A Helical Minibinder against a DUF1579 Domain-Containing Protein

The surface covered here belongs to a DUF1579 domain-containing protein from Polyangiales. It is a patch of β-strands edged by loops. The strands present Ala7, the stretch from Glu28 to Arg32, Glu43 to Asn45, Gln52 and Arg54. The loops add Thr5 and Gly6, the glycine-rich turn around Met48, and the segment from Arg143 to Asp147. Greasy side chains such as Leu30, Met48, Phe145 and Ile146 therefore sit among acids and arginines, and a binder must satisfy both. All structures and all changes in binding described here are computed, not measured.

Target sequence: MRRLTGAWSARIKHYERPNQPPRESSGEFLARMDIGGLFLCREVNFGMAGFQGRGITGYDASRGTYVGTWVDSTSPLIYRTEGHFDARGVYCEHSEVPSANGASNRLRLTTEVIAPNQMLLRIYEPDEVGNETLVIQIEHTRRRFID

The binder is a 94-residue helical minibinder. Its first helix supplies most of the interface: Phe13 lies across Glu28 to Leu30 and Glu43 to Asn45, Lys16 pairs with Glu43, Arg17 pairs with Glu28, and Phe21 reaches Ala7 and the Arg143 to Phe145 loop. Its third helix adds Lys84, Ile87 and Lys88 against Phe145. This starting design is the first template, the running best to which each new design is compared.

Starting binder sequence: NKLFKIAFAEFKFLYKRFKLFLEEAIDEYNIKENLQKEGRKKIDEAFKFYKKDMYKMKDKYGNDPKKMIKTNKKILDKSEKEYKKIIKKVIEKN

A model of the two together, with the target as the first chain:
């Protein structure tokens, strides 16, 4: 989890249509270990777009996985997250919305530190058959005080 | 006011960014404890000082989006310069 910490600028690509270039936007990302060093606390702000989000993630030793929550300014929903690091060190997680009616929407996310100052987030959405389509890619560049 | 809420969120995010930068500098330069406390205090004091300017902006330009955007940028630039100055001074004194 410590490799994800820091201040990051974000370049967001939205893959809205399969045969068209993605729509691009930008944002800011912060992550730190907090609450006795037990939790990764993540925050995002997309500036004039008005999007804000926060997540808290900790390790659940009894499950052997990372568990957490995510909230953002698009709705009052509280997403539950669960994830693990794969054999390549990629953080693989899914998020779910608790539903009163039993219906659930799941997103699958991968977070990869591809260089000391570069982190790549991908978000996949299942189609009707259960195949997964890339819908968002976020290229993070680490900000440093001197930058 | 929706525009002010967005502007204030940006102002708070800048403050949080420089709090994180101060903690990174503390670790990187092995900053002495008294200077750690001074740096944290001065960052918080600067945030409180410019927060007053944010609310003055809301009161004065709440119905003028162009002036609010322009004034918000000035406040962000000034507060960023002050946060940078504080961290540089803490490193220098160490």
């Amino acid at each position: 989890m410590r490799r994800l910490t820091g201040a990051w600028s974000a370049r967001i690509k939205h893959y809205e249509r399969p045969n068209q270039p993605p729509r691009e936007s930008s944002g800011e990302f912060l992550a730190r270990m907090d609450i006795g060093g037990l939790f990764l606390c993540r925050e995002v702000n997309f500036g004039m777009a008005g999007f804000q989000g926060r997540g808290i993630t900790g390790y659940d030793a009894s499950r052997g996985t990372y568990v957490g929550t995510w909230v953002d300014s698009t709705s009052p929903l509280i997403y539950r997250t669960e994830g693990h690091f794969d054999a390549r060190g990629v953080y693989c997680e899914h998020s779910e919305v608790p539903s009163a009616n039993g219906a659930s929407n799941r997103l699958r996310l991968t977070t990869e530190v591809i260089a000391p100052n570069q982190m790549l987030l991908r978000i996949y959405e299942p189609d009707e058959v259960g195949n997964e389509t890339l819908v968002i890619q976020i290229e993070h560049t680490r900000r440093r005080f001197i930058d | 006011n929706k525009l002010f809420k967005i502007a204030f969120a940006e102002f708070k995010f800048l403050y949080k960014r420089f709090k994180l930068f101060l903690e990174e500098a503390i670790d990187e330069y092995n900053i002495k404890e008294n200077l750690q406390k001074e740096g944290r205090k001065k960052i918080d004091e600067a945030f409180k000082f410019y927060k007053k300017d944010m609310y003055k902006m809301k009161d004065k330009y709440g119905n003028d989006p162009k002036k609010m955007i322009k004034t918000n940028k000035k406040i962000l630039d000034k507060s960023e310069k002050e946060y940078k100055k504080i961290i540089k001074k803490v490193i220098e004194k160490n």

The first design combines Glu10→Phe, Lys16→Glu and Leu20→Tyr. In the template, Glu10 hardly meets the target's Asn45, Lys16 forms a salt bridge with Glu43, and Leu20 rests on Gly6. Predicted affinity is diminished versus the template, which stays in place. Phe10 now contacts Asn45 and Gly47, and Tyr20 spreads over Gly6, Ala7, Leu30 and Arg32, but Glu16 faces Glu43 with like charge while pairing with Arg32. That repulsion may contribute, though the three substitutions cannot be separated.

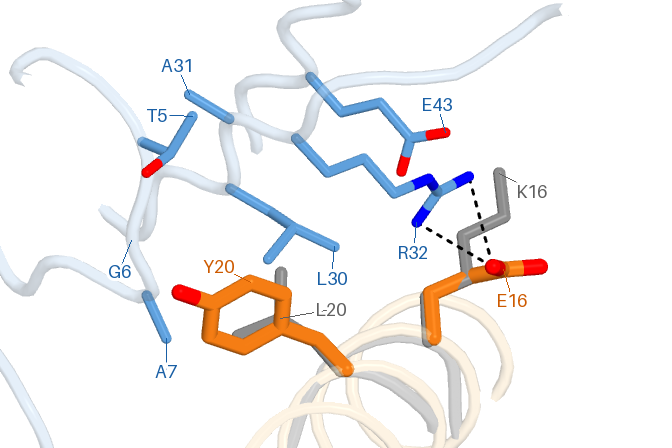
Close-up of Leu20→Tyr and Lys16→Glu near target residues Gly6, Leu30, Arg32 and Glu43, with the old side chains gray, the new ones orange and the target's residues blue. The close-ups each come from a single predicted structure, whose polar contacts are dashed; the description keeps to bonds found in a majority of the models.

The next design carries Lys16→Pro alone, at the same position opposite Glu43. Binding compared with the template: a large predicted advantage to the template, which is kept. Pro16 touches Leu30 but has no charge to offer Glu43, and binder residues Ile6 and Phe13 lose some of their contacts. Proline also disfavors the middle of a helix, so both effects probably count.

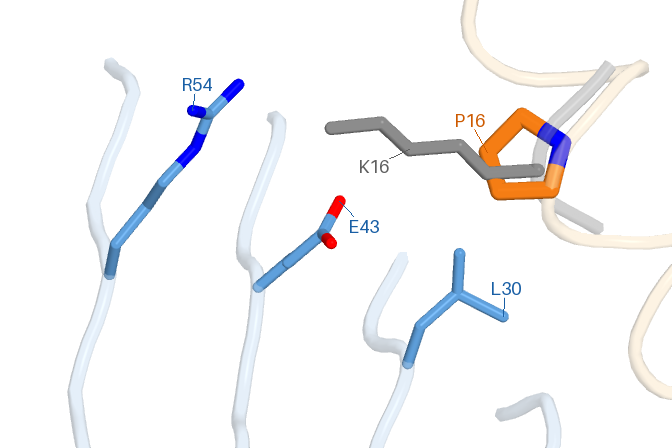
Close-up of Lys16→Pro with target residues Leu30, Glu43 and Arg54.

Asn1→His and Asn72→His come together in the next design. Asn1 lies in a loop and Asn72 in the third helix, and neither has a steady contact with the target. The variant's predicted binding parallels the template's, and the template stands. Neither histidine gains a steady contact, which fits the lack of change.

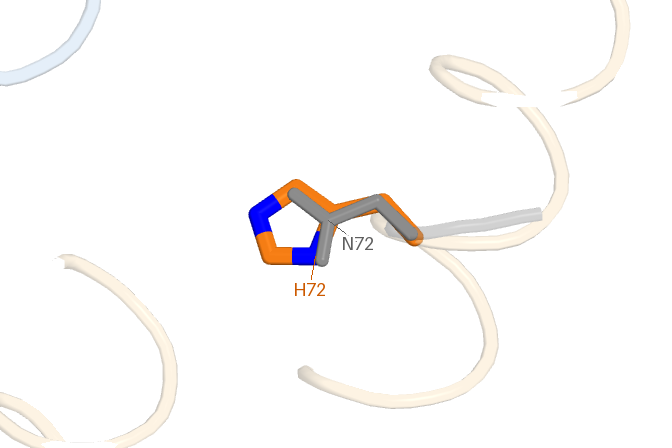
Close-up of Asn72→His, with no target residue near enough to be drawn.

Leu3→Val and Phe21→Tyr follow. Leu3 only grazes the target's Met48, whereas Phe21 touches Ala7, Arg143, Arg144 and Phe145. Affinity is predicted to be retained, and the template is unchanged. Val3 loses its slight contact, while Tyr21 keeps all its partners except Arg143. An aromatic ring remains at position 21, which may be why little shifts.

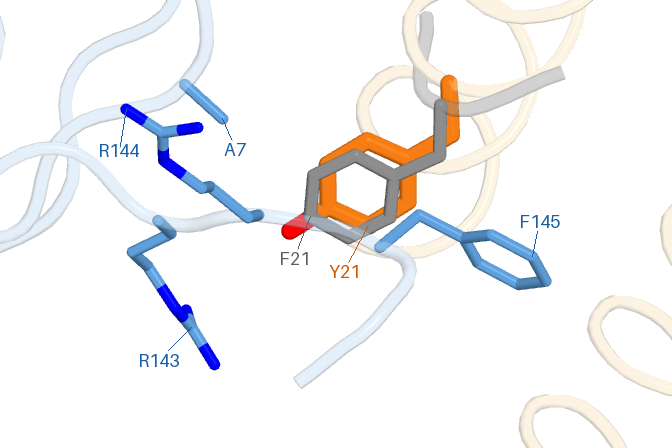
Close-up of Phe21→Tyr with target residues Ala7, Arg143, Arg144 and Phe145.

The next design pairs Leu20→Ile, on Gly6, with Ile87→Val, on Phe145. Binding compared with the template: a predicted advantage to the variant, and both substitutions are carried forward. Ile20 adds Leu30 to its contacts and Val87 stays on Phe145, but Phe13, Arg17 and Phe21 each lose one. The contacts do not clearly explain the gain, and neither substitution can claim it.

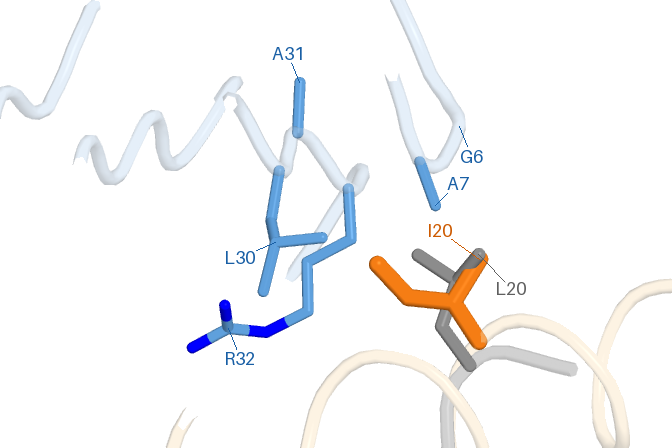
Close-up of Leu20→Ile with target residues Gly6, Ala7, Leu30 and Arg32.

From this new template come Ile20→Leu, Phe21→Gln and Asn72→His. Ile20 touches Gly6 and Leu30, Phe21 touches Arg143 to Phe145, and Asn72 touches nothing steadily. The variant is predicted to outperform the template, and all three substitutions are kept. Leu20 holds the same contacts as Ile20. Gln21 hydrogen-bonds through its side chain to the backbone of Arg143 while still meeting Ala7 and Phe145. His72 now reaches Met48, as do the binder's Leu3 and Ala7. A polar side chain may suit the polar loop backbone, but the gain belongs to the group, and the salt bridge from Arg17 to Glu28 is lost along the way.

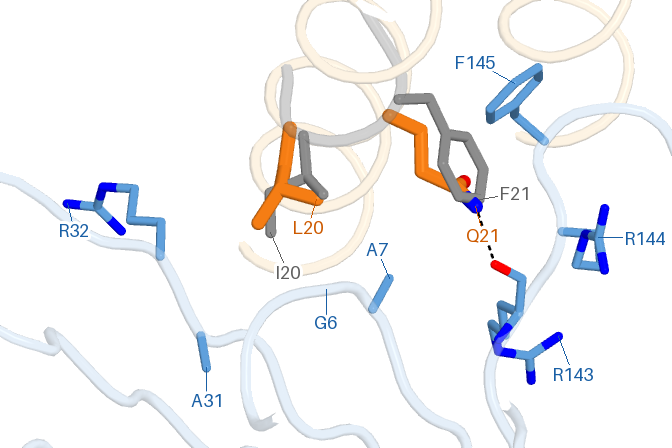
Close-up of Phe21→Gln and Ile20→Leu with target residues Gly6, Ala7, Arg143 and Phe145.

Glu24→Leu and Lys88→Glu are tried next. Glu24 rests on Phe145, and Lys88 makes only slight contact with Ile146. Affinity is predicted to hold level with the template, which remains. Leu24 adds Gly6 and Glu88 settles on Ile146, but Gln21 loses its hydrogen bond to Arg143. These gains and losses may offset one another.

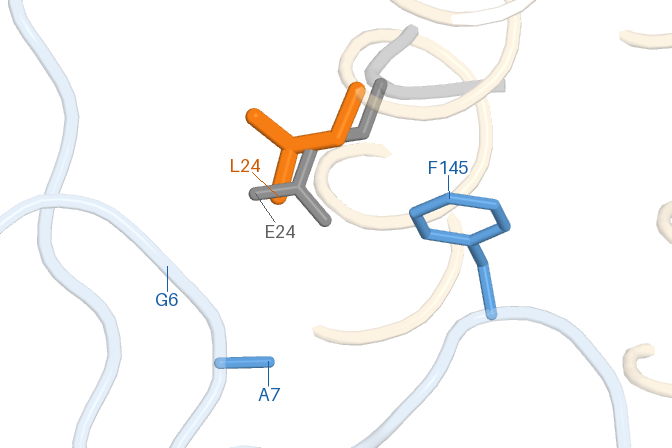
Close-up of Glu24→Leu with target residues Gly6, Ala7 and Phe145.

The following design has Glu24→Lys and Ala25→Leu, both at positions that touch Phe145. Binding compared with the template: a predicted advantage to the template, which is retained. Both new side chains still meet Phe145, and Arg17 even regains its salt bridge with Glu28. However, Lys24 comes near the target's Arg142, and this like charge may be part of the cost. The share due to Leu25 is unknown.

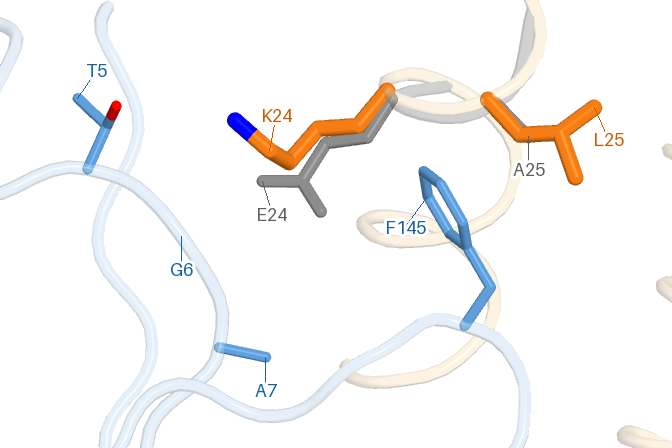
Close-up of Glu24→Lys and Ala25→Leu with target residues Thr5, Gly6, Ala7 and Phe145.

Phe13→Tyr and Lys88→Leu come next. Phe13 lies against Glu28, Leu30, Glu43, Val44 and Asn45, while Lys88 scarcely meets Ile146. The variant is predicted to underperform the template by a wide margin, so the template stays. Tyr13 keeps most of these contacts and hydrogen-bonds to the backbone of Phe29 and Leu30, but loses Val44. Elsewhere Arg17, Glu24 and His72 each give up a contact. The added hydroxyl may fit this site poorly, although the pair leaves that open.

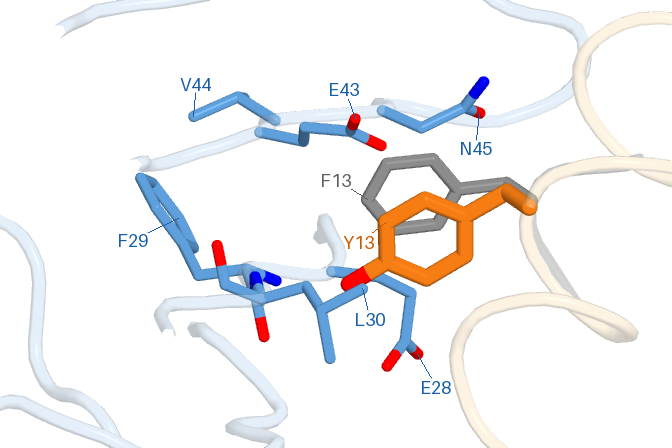
Close-up of Phe13→Tyr with target residues Glu28, Leu30, Glu43 and Val44.

Ala25→Tyr is made alone, replacing a small side chain that touches only Phe145. Affinity is predicted to improve over the template, and Tyr25 is carried forward. It covers Arg144, Phe145 and Ile146, and its side chain hydrogen-bonds to the backbone of the last two. Arg17 again pairs with Glu28, while Glu24, Tyr29 and Ile91 lose contact with Phe145. A large aromatic side chain with a polar end plausibly suits a loop that offers both greasy side chains and exposed backbone.

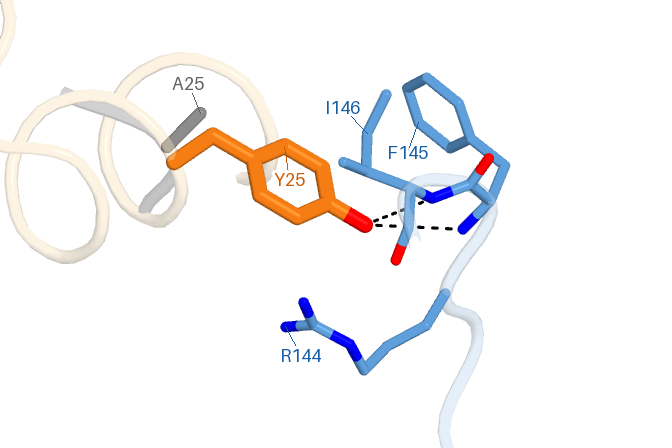
Close-up of Ala25→Tyr with target residues Arg144, Phe145 and Ile146.

On this template, Phe13→Leu, Glu28→Tyr and His72→Tyr are combined. Phe13 holds its strand contacts, the binder's Glu28 forms a salt bridge with the target's Arg144, and His72 touches Met48. Binding compared with the template: a large predicted advantage to the template, which is kept. The model finds no dependable placement for this variant, so its contacts cannot be read. Loss of the aromatic ring at 13 and of the charge at 28 are both plausible causes.

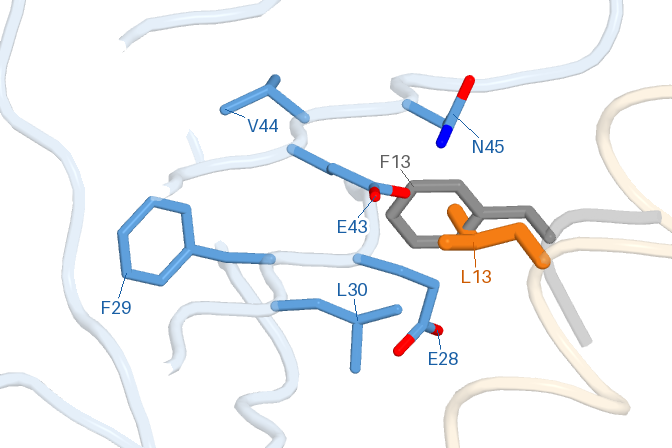
Close-up of Phe13→Leu with target residues Glu28, Leu30, Glu43 and Val44.

Arg17→Trp alters a residue that pairs with the target's Glu28 and also touches Ala7, Leu30 and Arg143. The variant is predicted to fall far below the template, which stands. Its modelled position is again too uncertain to interpret. Tryptophan is large but uncharged, so it cannot replace the salt bridge.

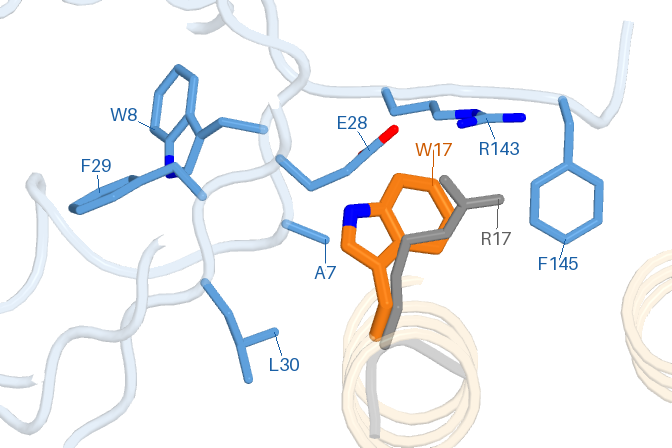
Close-up of Arg17→Trp with target residues Ala7, Glu28, Leu30 and Arg143.

Arg17→Tyr tests a smaller aromatic residue in the same place, against the same contacts. Affinity is predicted to be greatly diminished, and the template remains. Here too no trustworthy arrangement emerges. The missing positive charge beside Glu28 is the likeliest common factor.

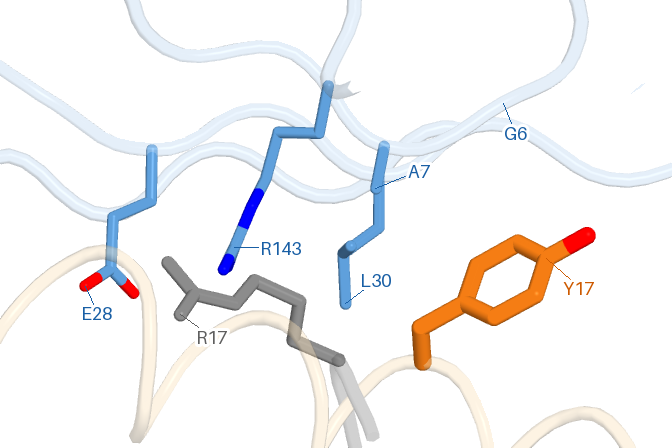
Close-up of Arg17→Tyr with target residues Ala7, Glu28, Leu30 and Arg143.

Tyr25→Gln returns to the residue that covers Arg144 to Ile146 and hydrogen-bonds to the loop backbone. Binding compared with the template: a predicted advantage to the template, which is unchanged. Gln25 touches only Phe145, and Arg17 loses its pairing with Glu28. A polar side chain without the aromatic ring seems insufficient here.

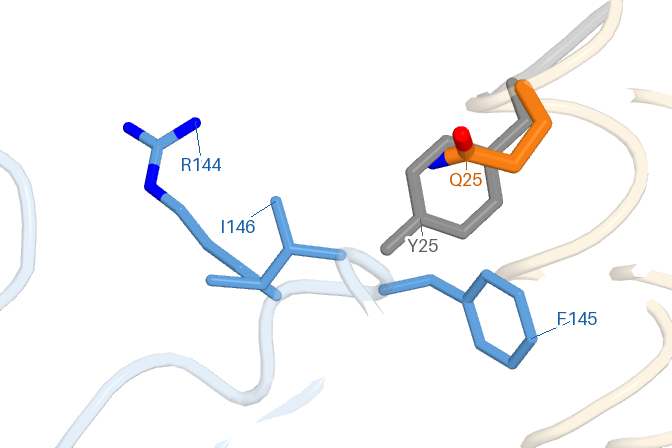
Close-up of Tyr25→Gln with target residues Arg144, Phe145 and Ile146.

Tyr25→Pro changes the same residue. The variant is predicted to underperform the template greatly, and the template is kept. Pro25 has no steady contact, and Phe18, Tyr29 and Lys84 also lose touch with the loop. Proline probably disturbs the helix as well as removing the ring.

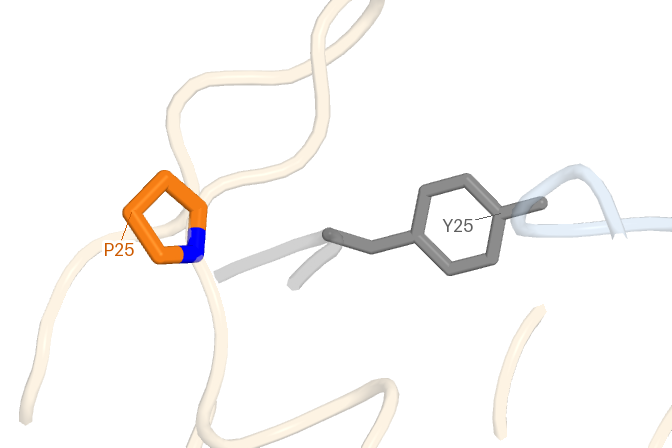
Close-up of Tyr25→Pro, with the old binder laid onto the new pose and no target residue near enough to be drawn.

Phe13→Tyr now appears alone, at the residue spanning Glu28, Leu30 and Glu43 to Asn45. Affinity is predicted to be far lower than the template's, which stays. Tyr13 hydrogen-bonds to the backbone of Glu28 but loses Glu43 and Val44, and Leu3, Ile6 and Ala7 loosen around the Met48 turn. One added hydroxyl appears costly in this setting.

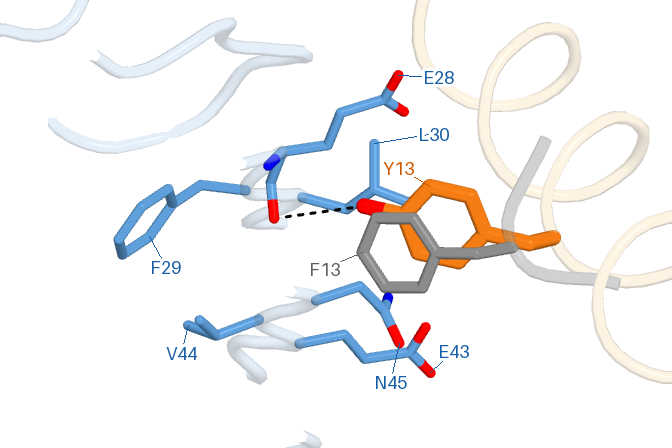
Close-up of Phe13→Tyr with target residues Glu28, Leu30, Glu43 and Val44.

The best design overall is therefore the one that gained Tyr25. It differs from the starting binder by Phe21→Gln, Ala25→Tyr, Asn72→His and Ile87→Val, with leucine back at position 20, and its predicted binding is far better than the start's.

Final binder sequence: NKLFKIAFAEFKFLYKRFKLQLEEYIDEYNIKENLQKEGRKKIDEAFKFYKKDMYKMKDKYGNDPKKMIKTHKKILDKSEKEYKKIVKKVIEKN

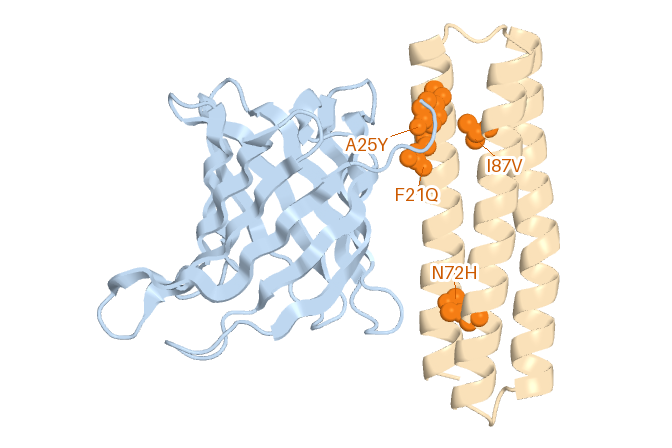
The whole final complex, with the target pale blue, the binder pale orange and the side chains that differ from the start shown as orange spheres.

For this target, the predictions favor a first helix that matches greasy and charged features in turn. Position 13 wants phenylalanine against Leu30 and Val44: tyrosine alone is costly, and leucine fares badly in company. Position 17 wants arginine, beside Glu28, and neither tryptophan nor tyrosine replaces it. Position 16 favors lysine opposite Glu43; proline is strongly disfavored, and glutamate does poorly alongside other changes. Position 25 favors tyrosine over alanine, glutamine or proline on the Arg144 to Ile146 loop.

Other lessons are softer. Leucine and isoleucine both serve at position 20, while Gln21, His72 and Val87 belong to improved combinations and have not been credited singly. What to avoid is clearer: proline within the first helix, loss of the positive charge facing Glu28, and, more tentatively, added positive charge near Arg142.